The target is UPF0102 protein A2583_01125, from unclassified Bdellovibrionales.

Target sequence: MESQELPETRQELGRRIEDAALELLLSSGNYKLLRRNYRCKTGEIDLICEEVRGDAALELVFIEVRARTAGGWVDGVESVGPVKQSRLRRAAQRFLMTYRGHALEVRFDVLAWDGRVWTHLRDAWCGDDCSF

Starting binder sequence: MPLSDDEMDALLDRVDAAIERIARESPGLSIEEQARAVLAAAEEIIRRATGRPPDLDQLPALFTYMFFWDRSRRRRERAAQ

Predicted complex (target, then binder):
Amino acid sequence: MESQELPETRQELGRRIEDAALELLLSSGNYKLLRRNYRCKTGEIDLICEEVRGDAALELVFIEVRARTAGGWVDGVESVGPVKQSRLRRAAQRFLMTYRGHALEVRFDVLAWDGRVWTHLRDAWCGDDCSF
Amino acid sequence: MPLSDDEMDALLDRVDAAIERIARESPGLSIEEQARAVLAAAEEIIRRATGRPPDLDQLPALFTYMFFWDRSRRRRERAAQ
Repeated sequence: MESQELPETRQELGRRIEDAALELLLSSGNYKLLRRNYRCKTGEIDLICEEVRGDAALELVFIEVRARTAGGWVDGVESVGPVKQSRLRRAAQRFLMTYRGHALEVRFDVLAWDGRVWTHLRDAWCGDDCSF
Repeated sequence: MPLSDDEMDALLDRVDAAIERIARESPGLSIEEQARAVLAAAEEIIRRATGRPPDLDQLPALFTYMFFWDRSRRRRERAAQ
């Protein structure tokens, strides 16, 4: 018997998890989707949203969606390390050159599925800590 | 006359270089002073690359980028406490 690989690829599974993450965000009523799977030469951003909470300032949110094992951030999927952070930062910069909204703040979030619960890490990393 | 991907990347490299230079050479500037210097540098870079002053629609993006940079700086400062 050949390997026990799933009929669904890792990318197909990731897309289904991404769909669920988006549904979770939109169900709050605080998020508006601007782009999904934004790609440029240097990187890809899973979800780009605007968020407003009550009378808080509008924020532009770049979101990485991940699946991981309970109890850890890494589950055979690489963490957001310095190289990936640099690529995500450039992708965000490119998006910002076309952005016409009114958000005055930007943040990077991680939405992680561990098989049972979602964890939403708000402001999980910043683009200049790793490589300026 | 939109910029190509390569032209956009070159422009962003120059903006990043200006930010890094201002941060390195002017450590005594307040955050507001640094932001103004970065904005002025970015406007000049855009003007040289496109041959015209920045589009008013692009100014909000530059402000958003500056707030992103400042937020990252504040977070580093809190973590150092």

The structures described here, and the effect of each sequence change, are computed predictions rather than measurements.

## Variant 1: positions 6 and 16

The binder receives D to R at position 6 and D to Y at position 16, a pair computed to be strongly unfavorable. Both sites lie in helix 1, where D6 forms a salt bridge with target K41, and D16 pairs with target R89 and R90 and hydrogen bonds to Q93. The variant has no reliable docked structure. Removing two acids and adding a base plausibly suits this positive surface poorly. The starting design remains the current lead.

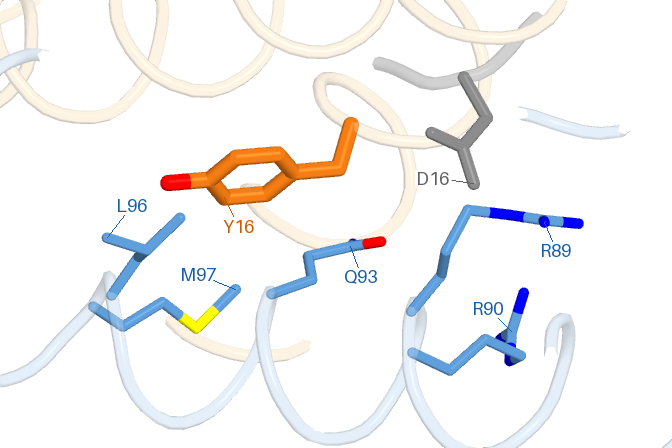
D to Y at position 16 near target R89, R90 and Q93, with the old side chain gray, the new one orange and target residues blue. In every panel, a dashed line is a polar contact in that particular model; some don't hold up in repeat predictions, and the text doesn't count them.

## Variant 2: positions 19 and 71

Combining I to L at position 19 with R to K at position 71 is computed to be strongly favorable. Position 19 makes no lasting target contact either way. In helix 3, R71 pairs with target E105, whereas K71 pairs with D123 and hydrogen bonds to the V106 backbone. The binder shifts, adding packing of its Y65 against target M97 and its F68 against target R89 and A92. Lysine's compact charged tip may fit better here, though neither mutation is tested alone. Both carry forward into the current lead.

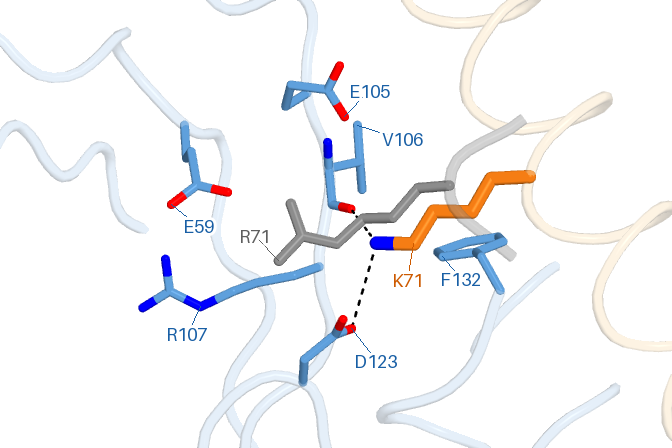
R to K at position 71, with target E105, V106 and D123.

## Variant 3: positions 13, 75 and 78

This variant makes D to W at position 13, R to K at position 75 and R to Y at position 78. The result is computed to be highly unfavorable. In the current lead, D13 pairs with target R90, R75 pairs with target D123 and rests against F132, and R78 has no stable partner. The model cannot place the variant with confidence. Tryptophan cannot replace the acid's charge, which is one possible cause.

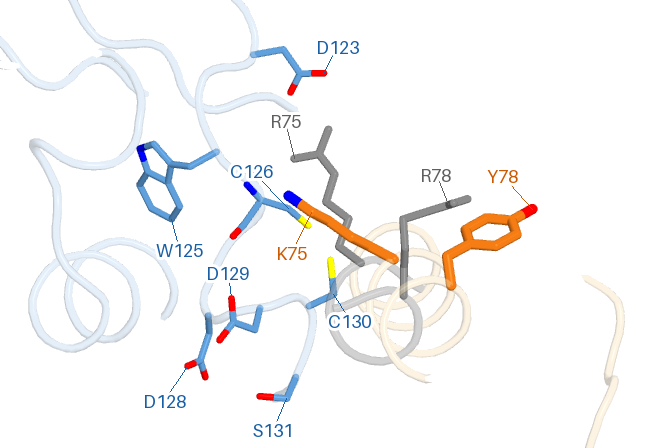
R to K at position 75 and R to Y at position 78, with target D123, W125 and C126.

## Variant 4: positions 62 and 65

Two helix 3 mutations, L to Y at position 62 and Y to H at position 65, are computed to be very unfavorable. Y62 lies against target M97, as leucine does. The smaller H65 keeps tyrosine's packing on target Q93 and L96 but loses M97 and the hydrogen bond to Q93. The binder moves, and its loop residues D57 and Q58 lose their bonds to target R100 and M97. Histidine may be too short here, or Y62 too bulky.

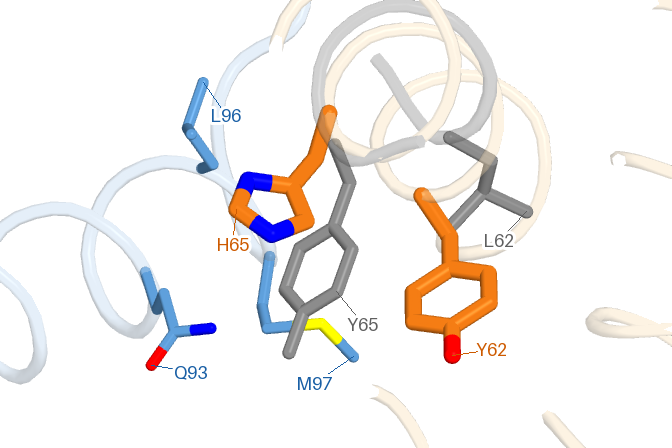
Y to H at position 65 and L to Y at position 62, with target Q93, L96 and M97.

## Variant 5: positions 12 and 58

With L to G at position 12 and Q to D at position 58, the change is computed to be strongly unfavorable. Binder L12 nestles among target R90, Q93, R94 and M97, while Q58 hydrogen bonds to the M97 backbone and leans on R100. No dependable pose emerges for the variant. Glycine removes a hydrophobic side chain and tends to destabilize helices, either of which could matter.

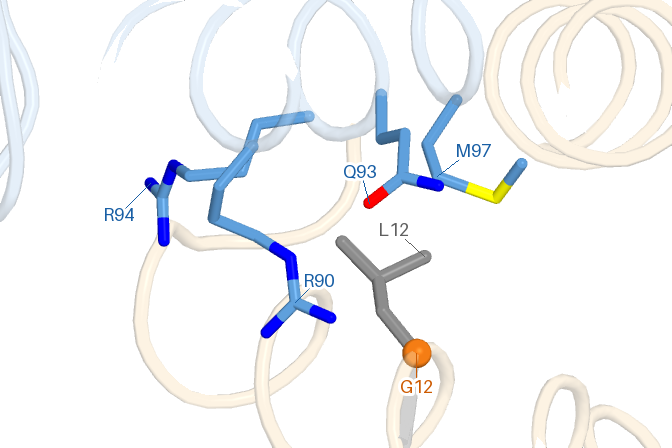
L to G at position 12, with target R90, Q93, R94 and M97 and the variant overlaid on the earlier design's pose.

## Variant 6: positions 9 and 58

Next come D to G at position 9 and Q to A at position 58, computed to be a very unfavorable combination. D9 forms salt bridges with both target R90 and R94; glycine only grazes R94. Alanine gives up the Q58 hydrogen bond and scarcely reaches target R100, which also loses binder D57. Stripping polar contacts from two regions probably explains the result.

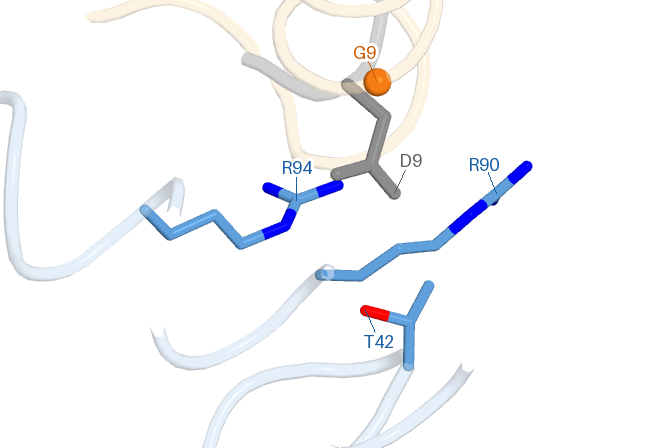
D to G at position 9, with target R90 and R94.

## Variant 7: positions 62, 65 and 79

Changing L to Y at position 62, Y to F at position 65 and A to E at position 79 is computed to be highly unfavorable. Y62 barely reaches target M97, and E79 loses alanine's faint contact with target D128. Lacking the hydroxyl, F65 cannot hydrogen bond to target Q93, and in the shifted pose it leaves L96 and M97. The hydroxyl may help seat the ring, but this variant shares Y62 with variant 4, so the effects remain entangled.

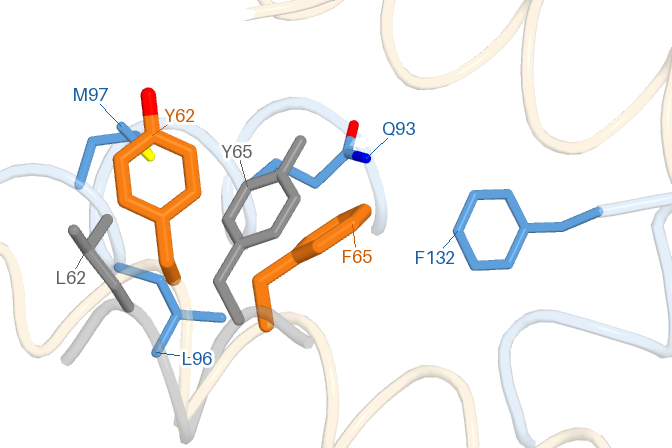
Y to F at position 65 and L to Y at position 62, with target Q93, L96 and M97.

## Variant 8: positions 20, 47 and 58

Here the mutations are E to D at position 20, R to E at position 47 and Q to L at position 58. They are computed to be unfavorable. Positions 20 and 47 have no persistent target contacts before or after. Leucine cannot reproduce glutamine's hydrogen bond to the target M97 backbone and only brushes that residue. Binder D16 also loses its salt bridge to target R90. These polar losses may contribute.

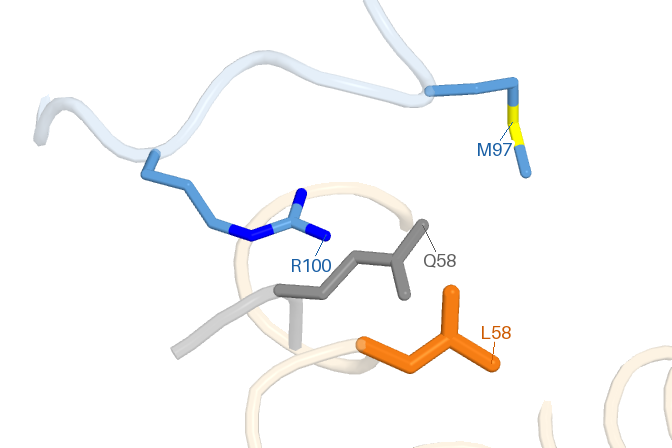
Q to L at position 58, with target M97 and R100.

## Variant 9: positions 16, 57 and 71

The set of D to L at position 16, D to N at position 57 and K to Q at position 71 is computed to be strongly unfavorable. Each removes a salt bridge, to target R90, R100 and D123 respectively. L16 merely packs against target Q93, N57 stays beside R100, and Q71 rests on E105 without lysine's hydrogen bond to V106. Their combined loss is a likely cause, but does not show that each charge is needed.

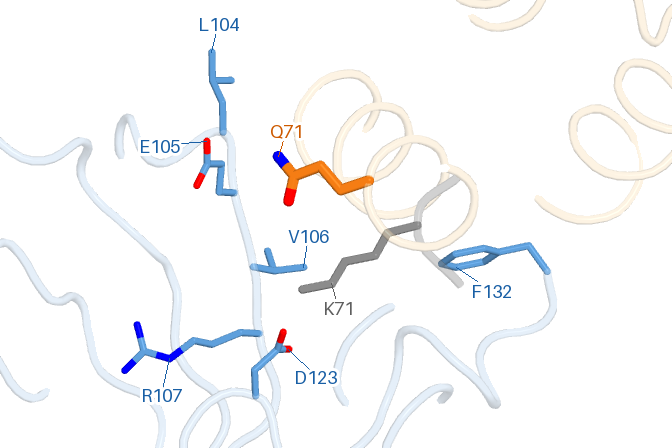
K to Q at position 71, with target E105, V106 and D123.

## Variant 10: positions 9, 74 and 76

A variant with D to S at position 9, R to N at position 74 and R to Y at position 76 is computed to be very unfavorable. Serine offers one hydrogen bond to target R94 in place of two salt bridges. Position 74 has no regular partner either way. Y76 removes a like-charge approach to target R89, but any relief appears to be outweighed, perhaps by the missing acid at position 9.

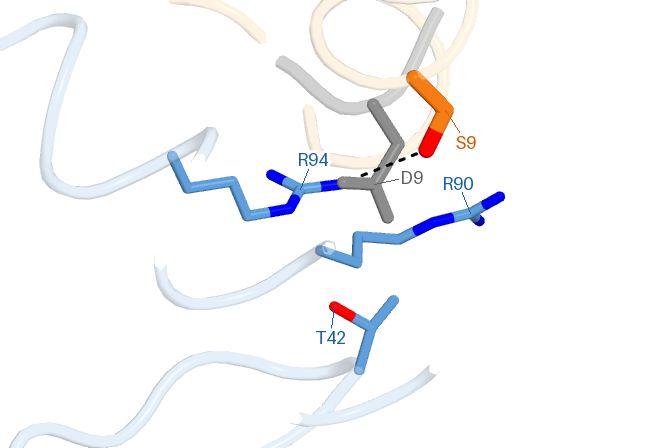
D to S at position 9, with target R90 and R94.

## Variant 11: positions 13 and 60

For D to I at position 13 with P to S at position 60, the outcome is computed to be strongly unfavorable. The variant's placement is too uncertain to read contacts from. As in variant 3, the acid facing target R90 is gone. P60 only skims target G101 and L104, but its rigid ring may shape the binder's loop, so either mutation could be responsible.

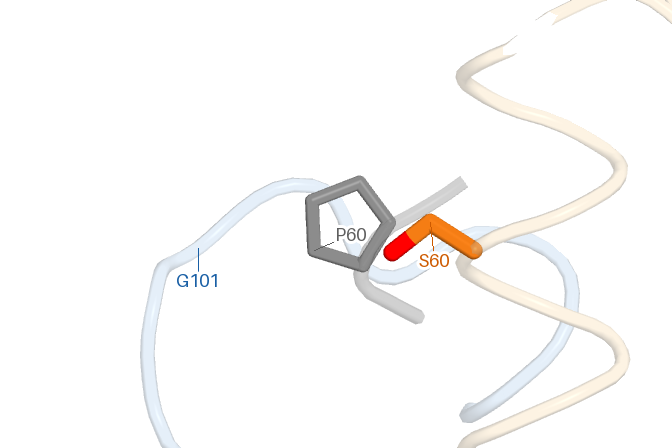
P to S at position 60, with target G101.

## Variant 12: positions 9, 58 and 67

Together, D to N at position 9, Q to N at position 58 and F to I at position 67 are computed to be highly unfavorable. N9 keeps a backbone hydrogen bond with target R90 but loses both salt bridges. N58 hydrogen bonds to target R100 instead of M97, and I67 preserves the packing on target L104. Since asparagine resembles aspartate in shape, the result suggests that charge matters at position 9.

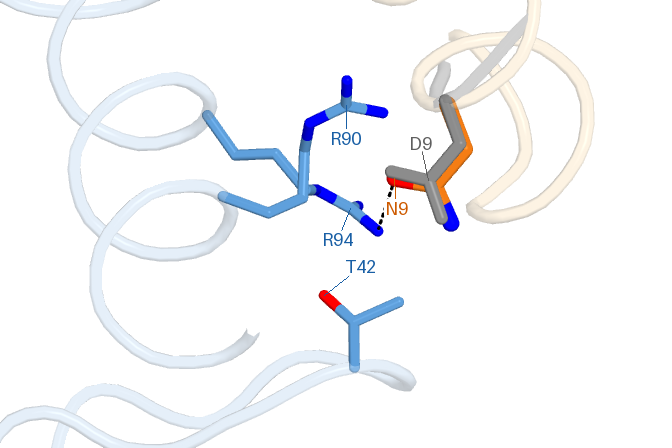
D to N at position 9, with target R90 and R94.

## Variant 13: positions 9, 12 and 60

This time the binder takes D to Y at position 9, L to V at position 12 and P to V at position 60. The combination is computed to be very unfavorable, and yields no trustworthy pose. Tyrosine cannot form salt bridges with target R90 and R94. Valine is shorter than leucine and less suited to a helix, so it may fill the site beside target M97 poorly. The loop also loses its proline.

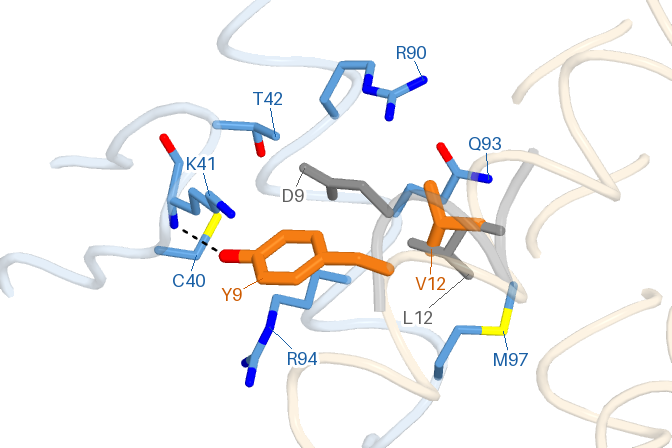
L to V at position 12 and D to Y at position 9, with target R90, Q93, R94 and M97.

## Variant 14: positions 68, 74 and 79

Introducing F to Y at position 68, R to Y at position 74 and A to L at position 79 is computed to be strongly unfavorable. Y68 retains target Q93, L96, V106 and F108 but loses R89 and A92. The other two positions make little or no contact. A hydroxyl may be poorly accommodated in this largely nonpolar patch, and more distant bonds from binder D9, D57 and Q58 also disappear.

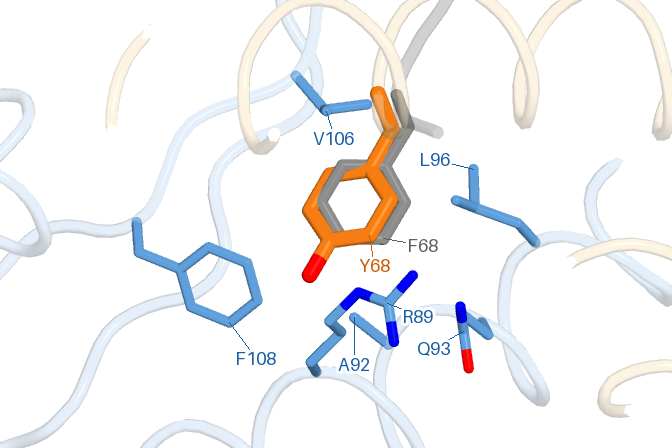
F to Y at position 68, with target A92, L96, V106 and F108.

## Variant 15: positions 5, 63 and 74

Three mutations, D to G at position 5, F to Y at position 63 and R to K at position 74, are computed to be unfavorable. G5 keeps a backbone hydrogen bond with target R94 but loses the salt bridge and the packing against K41 and R94. Position 63 still just touches target L104, and position 74 remains unpaired. The lost aspartate is the most visible explanation.

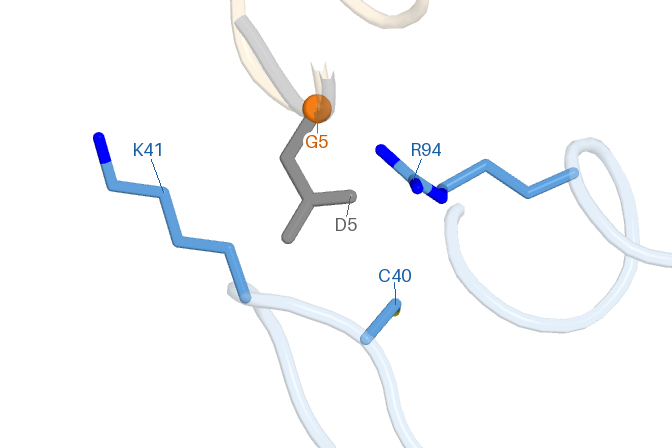
D to G at position 5, with target K41 and R94.

## Variant 16: positions 64 and 74

Pairing T to I at position 64 with R to F at position 74 is computed to be highly unfavorable. T64 packs against target L96 and L104 and hydrogen bonds to the A103 backbone. Isoleucine touches more residues, including target Y99 and V106, but cannot make that bond, and binder Y65 and F67 lose some packing. F74 finds no partner. Extra hydrophobic contact may not compensate for a well-placed hydroxyl.

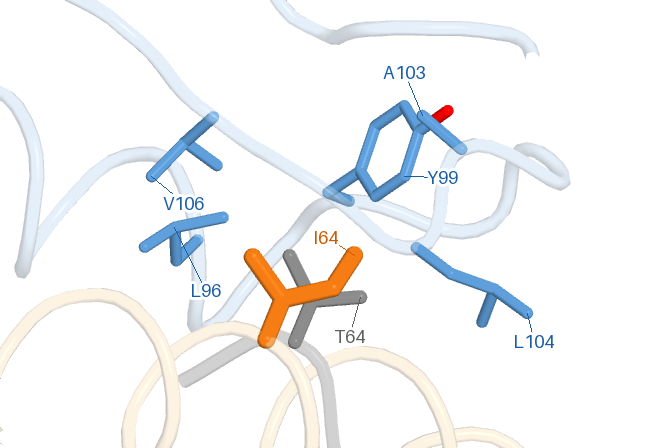
T to I at position 64, with target L96, Y99, A103, L104 and V106.

## Variant 17: positions 16, 58 and 67

The mutations D to E at position 16, Q to R at position 58 and F to Y at position 67 are computed to be very unfavorable. E16 keeps the hydrogen bond to target Q93 but pairs with R89 instead of R90. R58 still bonds to the target M97 backbone while leaving R100, and Y67 stays on L104. These modest differences, with a few losses elsewhere, do not clearly explain so large an effect.

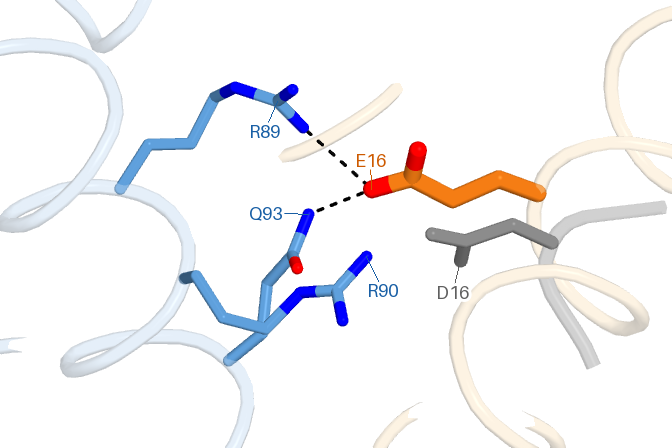
D to E at position 16, with target R89, R90 and Q93.

## Variant 18: positions 16, 68 and 72

Making D to N at position 16, F to M at position 68 and S to Q at position 72 is computed to be favorable. N16 gives up the salt bridge to target R90 but keeps the hydrogen bond to Q93. Flexible, nonpolar M68 holds all of phenylalanine's target partners except R89, and the longer Q72 now packs against that arginine, which serine hardly reaches. This division of labor may help, although no mutation is isolated. Binder D57 loses its salt bridge to target R100, so that pair seems dispensable. All three mutations enter the current lead.

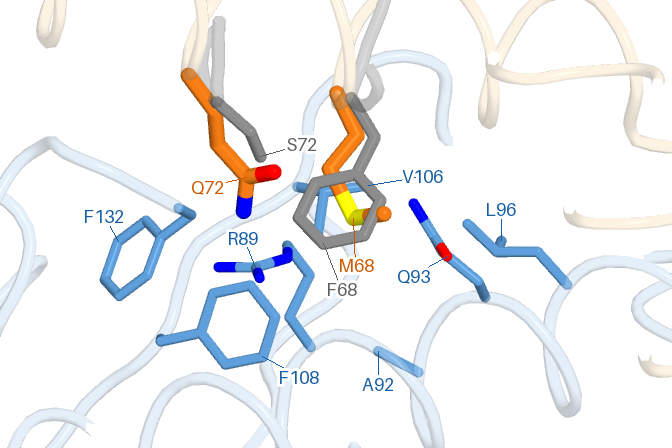
F to M at position 68 and S to Q at position 72, with target R89, A92, L96, V106 and F108.

## Variant 19: positions 15, 58 and 63

Applying V to L at position 15, Q to L at position 58 and F to M at position 63 is computed to be unfavorable. Both leucines pack against target M97, which V15 only grazes and Q58 no longer steadily contacts. M63, like phenylalanine, scarcely touches target L104. The added contacts do not account for the decline, and the current lead stands.

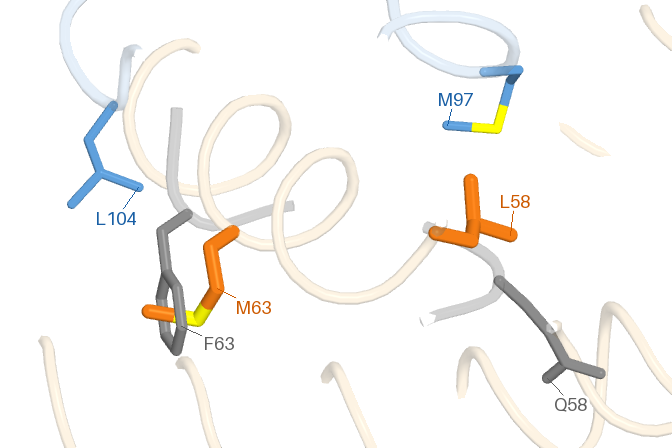
Q to L at position 58 and F to M at position 63, with target M97 and L104 and the old binder overlaid on the new pose.

## The design and its target

The best design is variant 18, which carries N16, L19, M68, K71 and Q72. Its interface is modelled with confidence, and it is computed to be far more favorable than the start.

Final binder sequence: MPLSDDEMDALLDRVNAALERIARESPGLSIEEQARAVLAAAEEIIRRATGRPPDLDQLPALFTYMFMWDKQRRRRERAAQ

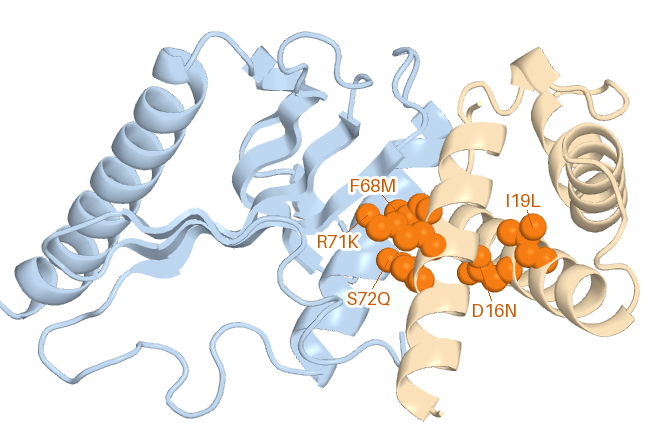
The final complex, with the target pale blue, the binder pale orange and side chains that differ from the start as orange spheres.

Because mutations always come in groups, the preferences at single positions are inferences. On binder helix 1, the predictions favor aspartates at positions 5, 9 and 13 facing target R90 and R94, with leucine at position 12 and methionine at position 8 packing near R94 and M97. Position 16 suits a short polar side chain that hydrogen bonds to target Q93, and it need not be charged.

On helix 3, they favor threonine at position 64 for the target A103 backbone, tyrosine at position 65 against Q93, L96 and M97, and a nonpolar side chain such as methionine at position 68 against A92, L96, V106 and F108. Further along, glutamine at position 72 covers target R89, lysine at position 71 bonds to the V106 backbone, and both that lysine and arginine at position 75 pair with D123.

The predictions argue against removing the acids at positions 5, 9 and 13, shrinking position 12, putting tyrosine at position 62 or 68, or replacing the loop's Q58 or P60. They also caution against trading polar contacts for hydrophobic bulk, since touching more of this target does not by itself improve predicted binding.